# An antibody Fv against the helical face of a GIY-YIG nuclease

A histidine, set between an arginine and a phenylalanine on a helix, marked the site on this bacterial GIY-YIG nuclease family protein.

Target sequence: MWYVYILENQVAHFYVGVTKDVLARLQQHNEGSVSSTKSRRPWKIRTYVGFDNELRARHFESYLKSGSGRAFQKRHF

Starting Fv: VH: QVQLVESGGGVVQPGRSLRLSCAASGFTFEDYFMHWIRQSPGKGLEWVAIILTDGDQTYYADSVKGRFTISRDNSKNTLYLQMNSLRAEDTAVYYCAKNNFYPEDFDIAIDVWGQGTTVTVSS VL: DIQMTQSPSTLSTSVGDRVTITCRASQSISNYLAWYQQKPGKAPKLLIYKASTLQSGVPSRFSGSGSGTEFTLTISSLQPDDFATYYCQQDDNFFTFGQGTKLEIK

This is the structural model for those sequences.
């Protein structure tokens, strides 16, 4: 199972990623082990969606980072 | 309308290299995964490689792994295939193809193909 | 390593006939299957994805069914434009294509 997850910090910044273990990955973000997110800690899980296929999960991650995906997030998440 | 136009095919000797290009238009190129797929009379349709949106993630068929490199330049809307150590069995029509994402059901498909460019590897 | 096997390899048919083409996967691929049409000298054209979902612009006489290892493409009433080669393709574990089914007049 592949999870596309959305993190949110206290000032409403968002981070989108893919993982096989959401809770373990959240811990890595909050430990400062992820360079792109360490300066804006702490993070919490806002949403995650499970996929049974890696490429479908990775394309959804890419979609969420696009302009169309921002509109999708506002309507549904 | 989505268009994909391949170029760079030709006749080359075994062991040589060739670089294919694909010019994309009619869609936001940087938002979609892209494929190379080839077709030969002996093996039919064969997937070759996929590249994700930022170019950092690539996947290859076992038959080409270590010899072929897929890449993209999102500023030029262009997909590339570098083919090294070419073999007779690499002789095919090479298609550039777009991988679509369907947000309504979270699925994918190879929805648009170019017309192909022919690579012939012969002594 | 998912192998896709189509049957028949060639099918002789007439305009107006109902046509069924079968595709078998070497292991379960859920419903992660697409169908393509290819005419001589042209690139493949997507007809169906997710086993049964019709791609935009494809005539409703085309339909797909199946899940797991057995899939069918059906053309309910064959038109002259439908004589072509048809390929199934799995996208559960990367991508593999069937060997094709050539649909011929007669």
């Amino acid at each position: 199972m592949w999870y596309v997850y959305i993190l949110e910090n206290q000032v409403a910044h968002f981070y989108v990623g893919v993982t096989k273990d959401v809770l373990a990955r959240l811990q890595q973000h909050n430990e400062g082990s992820v360079s792109s997110t360490k300066s804006r800690r702490p993070w919490k899980i806002r949403t995650y969606v499970g996929f049974d296929n890696e490429l479908r999960a990775r394309h959804f991650e890419s979609y969420l980072k696009s302009g169309s995906g921002r509109a999708f997030q506002k309507r549904h998440f | 309308q989505v268009q994909l136009v391949e170029s760079g095919g030709g006749v080359v000797q075994p062991g040589r290299s060739l670089r294919l290009s694909c010019a994309a238009s009619g869609f936001t190129f940087e938002d979609y995964f892209m494929h190379w797929i080839r077709q030969s009379p002996g093996k039919g349709l064969e997937w070759v490689a996929i590249i994700l949106t930022d170019g950092d993630q690539t996947y290859y068929a076992d038959s080409v792994k270590g010899r072929f490199t897929i890449s993209r330049d999102n500023s030029k809307n262009t997909l590339y295939l570098q083919m090294n150590s070419l073999r007779a069995e690499d002789t095919a029509v090479y298609y550039c193809a777009k991988n679509n994402f369907y947000p309504e059901d979270f699925d994918i498909a190879i929805d648009v193909w170019g017309q192909g460019t022919t690579v012939t590897v012969s002594s | 390593d998912i192998q896709m096997t189509q049957s028949p390899s060639t099918l002789s048919t007439s305009v107006g006939d109902r046509v069924t083409i079968t595709c078998r996967a070497s292991q379960s691929i859920s419903n992660y299957l697409a169908w393509y049409q290819q005419k001589p000298g042209k690139a493949p054209k997507l007809l169906i994805y997710k086993a049964s979902t019709l791609q935009s612009g494809v005539p409703s006489r085309f339909s797909g069914s199946g899940s797991g290892t057995e899939f069918t493409l059906t053309i309910s009433s064959l038109q002259p434009d439908d004589f072509a080669t048809y390929y199934c393709q799995q996208d559960d574990n990367f991508f593999t294509f069937g060997q094709g089914t050539k649909l011929e007049i007669k």

Numbering ran sequentially along each chain. Nothing was measured in a laboratory: all structures were computed, and each effect was judged from the modelled interface. Each round altered the baseline, the best design up to that point.

## Heavy-chain loops along the helix

Round 1 combined heavy-chain Y32L and F33L. Y32 had grazed target H59, and F33 had rested against target R58 and H59. The variant was predicted to bind far more weakly than the baseline. L32 made no steady contact, L33 reached only H59, and heavy-chain N99 lost its backbone hydrogen bond to that histidine. Leucine probably covered this surface less well than a flat ring.

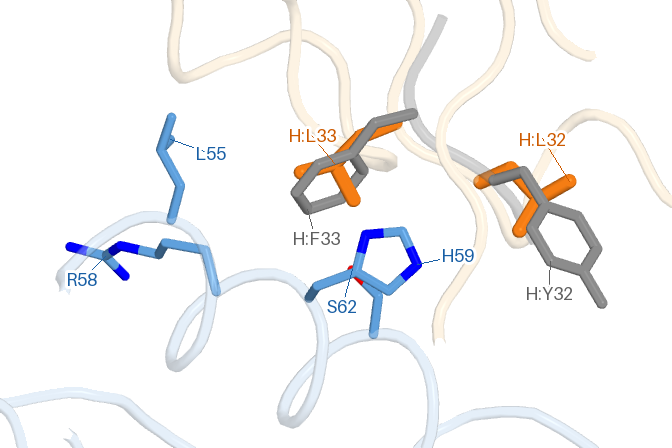
Heavy-chain F33L and Y32L beside target L55, R58, H59 and S62, with old side chains gray, new ones orange and target residues blue. Here and below, any dashes link polar atoms that lie close in one sampled model; the description keeps to bonds found in a majority of the models.

Round 2 introduced heavy-chain L52H and Y59N with light-chain D91P. L52 had lain against target R58, Y59 had hydrogen-bonded to target E54, and D91 had held target R56 by a salt bridge and a backbone hydrogen bond. Predicted affinity held about steady, and the baseline was retained. H52 still met R58, N59 let go of E54, and P91 kept only the backbone bond. The lost interactions were perhaps dispensable, or offset by new heavy-chain packing on target L55.

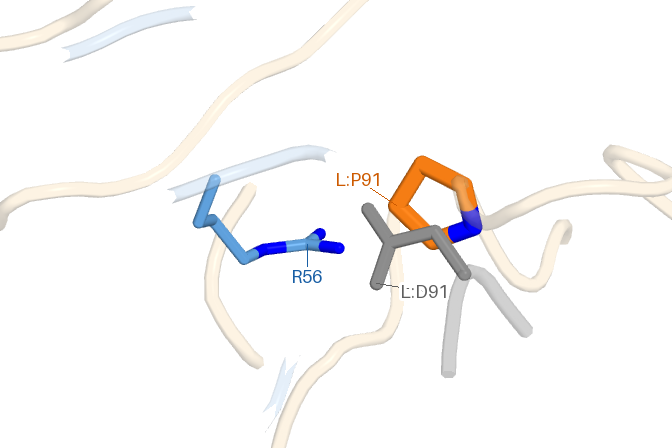
Light-chain D91P beside target R56.

Round 3 paired heavy-chain F101Y, at a ring touching target H59, F60 and Y63, with light-chain D91L, at a partner of target R56. With these swaps, modelled affinity dropped sharply. Y101 kept the same neighbours, while L91 lost the salt bridge. Round 2 had tolerated that loss, so a poorly accommodated hydroxyl or leucine seemed a likelier cause.

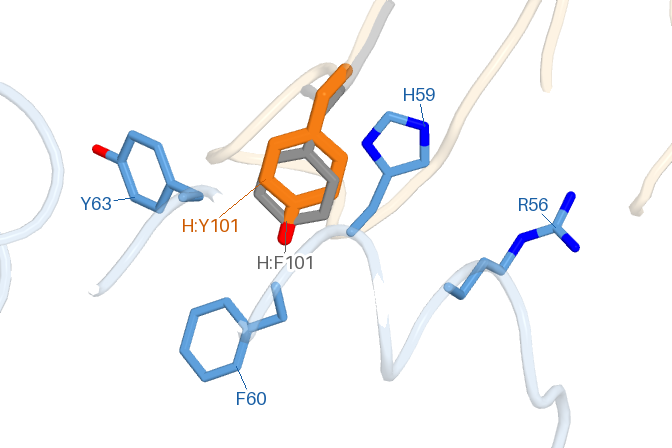
Heavy-chain F101Y with target R56, H59, F60 and Y63.

Round 4 tested heavy-chain D107T alone, replacing an aspartate salt-bridged to target R56. In its presence, predicted binding was diminished. T107 made no steady contact, and heavy-chain hydrogen bonds to target H59 and S62 disappeared. The charge pair probably helped to hold this pose.

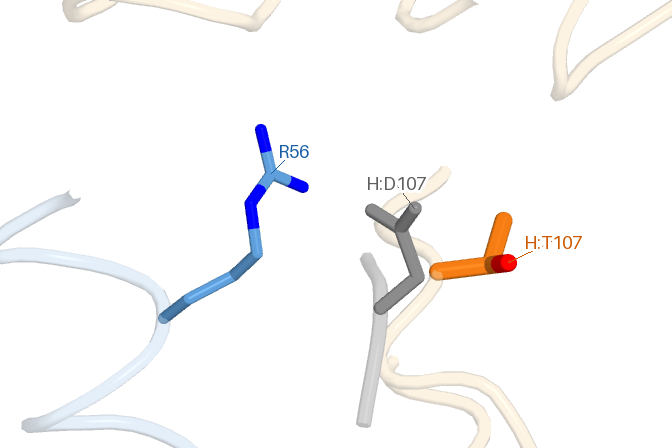
Heavy-chain D107T near target R56.

## The hydrophobic centre and its rim

Round 5 joined heavy-chain F33L, facing target R58 and H59, with heavy-chain P103M, whose proline had leaned on target Y63. The variant behaved in the model as a severely compromised binder. It could not be placed reliably on the target. Losing proline may have loosened CDR-H3, although F33L could also have been responsible.

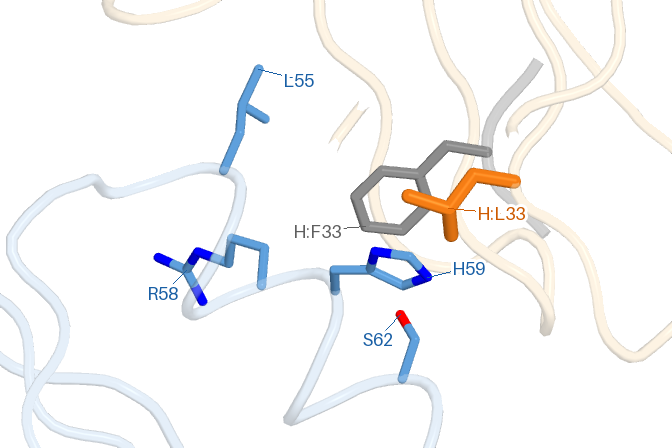
Heavy-chain F33L with target L55, R58, H59 and S62.

Round 6 made heavy-chain F101L and I108M. F101 had covered target H59, F60 and Y63, and I108 had touched target R56 and H59. The swaps greatly decreased predicted affinity, and the binding orientation became uncertain. Both new side chains were hydrophobic, suggesting that shape mattered as well.

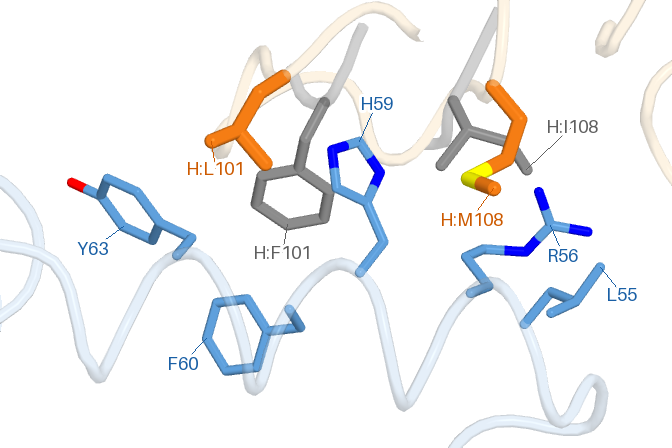
Heavy-chain F101L and I108M with target L55, R56, H59, F60 and Y63.

Round 7 brought light-chain Y32I and D91Y. Y32 had hydrogen-bonded to target D52 and lain across D52, N53 and R56, while D91 had paired with that arginine. Binding was expected to be much weaker than the baseline's, and no dependable complex emerged. Isoleucine lacked the ring and hydroxyl, and tyrosine at 91 may have crowded the arginine.

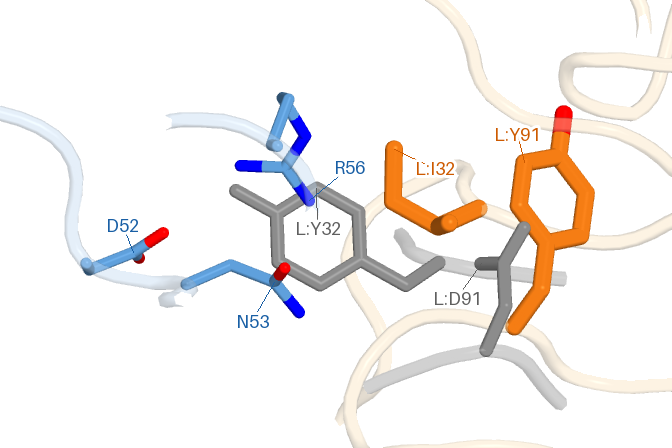
Light-chain Y32I and D91Y beside target D52, N53 and R56.

Round 8 combined heavy-chain F101L and F106Q with light-chain D92Y. The phenylalanines had together covered target F51, H59, F60, Y63 and F72, and D92 had made a backbone hydrogen bond to target N53. Computed affinity fell steeply, leaving the pose unresolved. Stripping both rings from an aromatic patch was a plausible cause.

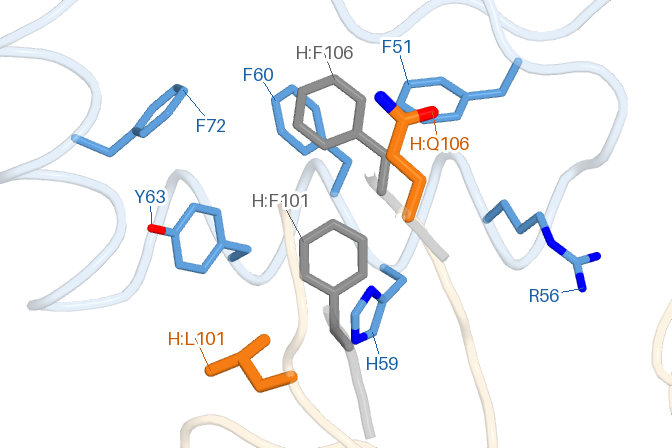
Heavy-chain F106Q and F101L with target F51, R56, H59, F60, Y63 and F72.

Round 9 paired heavy-chain Q57F, where glutamine had only brushed target R58, with heavy-chain I108L, next to target R56 and H59. With this pair, predicted affinity decreased greatly. F57 settled on R58, but L108 exchanged H59 for target L55, and heavy-chain F101 lost target F60. Leucine's different branching may have shifted CDR-H3.

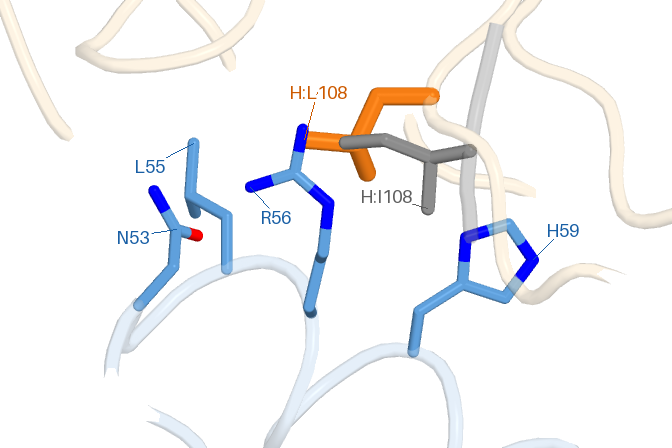
Heavy-chain I108L with target N53, L55, R56 and H59.

Round 10 introduced heavy-chain T53Y, F106R and I108F. T53 had hydrogen-bonded to target S62, F106 had contacted target F51, F60 and F72, and I108 had met target R56 and H59. Modelled binding appeared greatly diminished, with no trustworthy placement. The swaps added bulk at close contacts and a positive charge near target R56, either of which could have interfered.

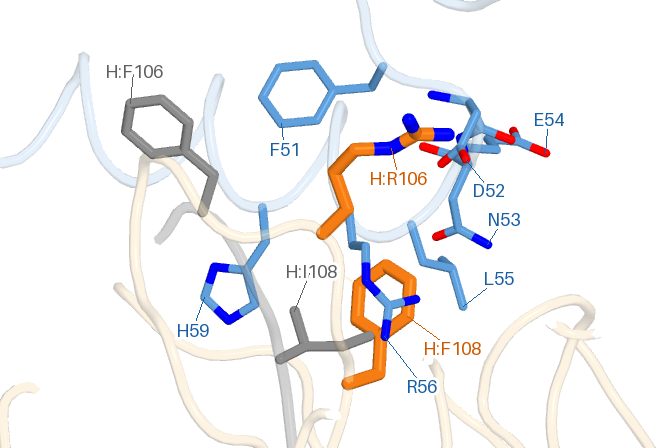
Heavy-chain F106R and I108F, laid onto the earlier design's pose, with target F51, L55, R56, H59 and neighbouring residues.

Round 11 made heavy-chain F33L and F106Y with light-chain D91E. The original residues had engaged, respectively, target R58 and H59, the target's phenylalanine patch, and target R56. The variant was modelled as a far poorer binder, without a convincing pose. Although the swaps were chemically mild, every variant carrying F33L had fared badly, which suggested, without proving, a need for that ring.

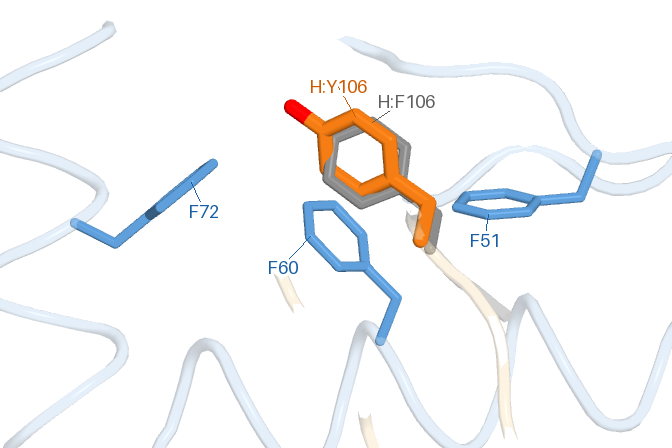
Heavy-chain F106Y with target F51, F60 and F72.

## CDR-H2 and the base of CDR-H3

Round 12 combined heavy-chain Q57W, at the fringe of target R58, with heavy-chain N99D, where asparagine had made a backbone hydrogen bond to target H59. The swaps increased predicted affinity, and the variant became the baseline. W57 spread across target E54 and R58, while D99 hydrogen-bonded to H59 and packed against it. A broad indole could suit those long side chains, and a carboxylate could accept a bond from histidine, but their contributions were not separated.

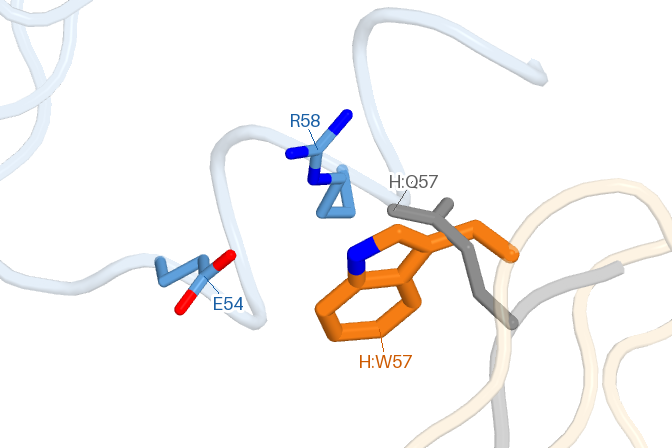
Heavy-chain Q57W with target E54 and R58.

Round 13 tested heavy-chain A109T, at a position with no steady target contact. The variant was predicted to bind more strongly than the baseline and was carried forward. T109 also stayed clear of the target, so direct contact did not explain the gain. Heavy-chain F106 and light-chain D92 gained backbone hydrogen bonds to target R56, while heavy-chain D107 lost its salt bridge and light-chain Y32 released target D52. Threonine may have reshaped CDR-H3 from its base.

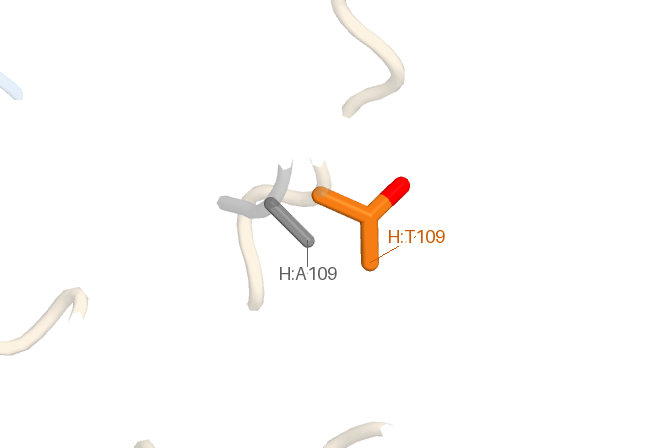
Heavy-chain A109T, with no target residue close enough to be drawn.

## Around target R56

Round 14 introduced heavy-chain F106D and I108L with light-chain Y32H. All three original residues had touched target R56; F106 had also covered target F51 and F60, and I108 target L55 and H59. Predicted affinity fell heavily. D106 formed a salt bridge with R56 and H32 hydrogen-bonded to it, but D106 abandoned the phenylalanines and L108 slipped off the arginine. The polar gains apparently failed to repay the lost packing.

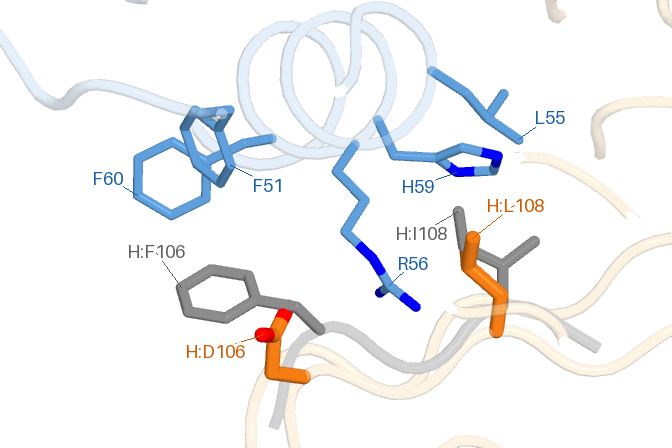
Heavy-chain I108L and F106D with target F51, L55, R56, H59 and F60.

Round 15 combined heavy-chain D107T with light-chain D91S and D92Y. D107 by then only skimmed target R56, D91 still formed a salt bridge with it, and D92 made backbone hydrogen bonds to target N53 and R56. With these swaps, computed affinity increased, and all were kept. S91 and Y92 preserved the backbone bonds, Y92 added a hydrogen bond to target D52, and heavy-chain F106 packed against R56. Removing acidic groups near target D52 may have eased repulsion. Unlike in round 4, D107T had no salt bridge to break, which probably made it tolerable.

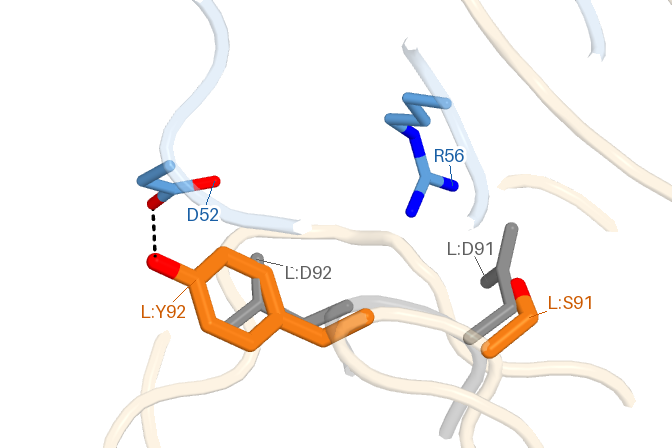
Light-chain D92Y and D91S beside target D52 and R56.

## The assembled interface

The round 15 variant was the best overall, carrying heavy-chain Q57W, N99D, D107T and A109T with light-chain D91S and D92Y. Its interface was modelled with confidence, and its predicted binding far exceeded that of the starting Fv.

Final Fv: VH: QVQLVESGGGVVQPGRSLRLSCAASGFTFEDYFMHWIRQSPGKGLEWVAIILTDGDWTYYADSVKGRFTISRDNSKNTLYLQMNSLRAEDTAVYYCAKDNFYPEDFTITIDVWGQGTTVTVSS VL: DIQMTQSPSTLSTSVGDRVTITCRASQSISNYLAWYQQKPGKAPKLLIYKASTLQSGVPSRFSGSGSGTEFTLTISSLQPDDFATYYCQQSYNFFTFGQGTKLEIK

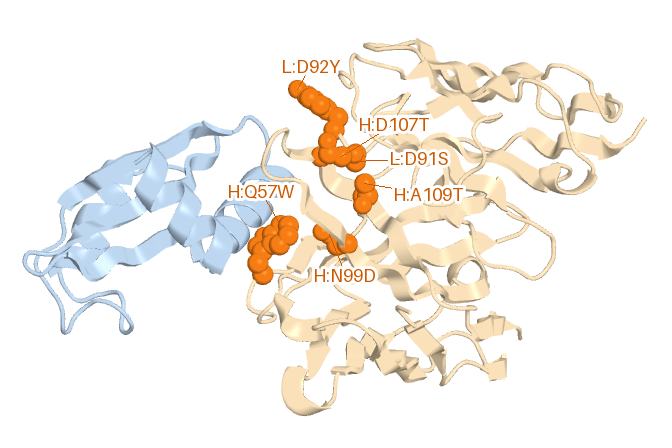
The final complex, with the target pale blue, the binder pale orange and side chains differing from the start as orange spheres.

The predictions favored a closely fitted, largely aromatic cover for the helix: heavy-chain F33 over target R58, H59 and S62, heavy-chain F101 and P103 at target Y63, and heavy-chain F101 and F106 across the patch around target F60. Heavy-chain I108 and light-chain F94 and F95 supplied hydrophobic contact with target L55. The favored combination also placed a broad ring, heavy-chain W57, on target E54 and R58, and an acceptor, heavy-chain D99, at target H59. Heavy-chain T109 appeared to help indirectly.

At target R56, the models favored backbone hydrogen bonds and packing, including from light-chain Y32, and did not ultimately require a salt bridge. Small, neutral serine fitted at light-chain 91, while tyrosine at light-chain 92 offered target D52 a donor in place of a like charge.

The predictions argued against replacing heavy-chain F33, F101, F106 or I108, even conservatively, and against large hydrophobic side chains at light-chain 91. These cautions rested on combined swaps, so the cost of each alone remained uncertain.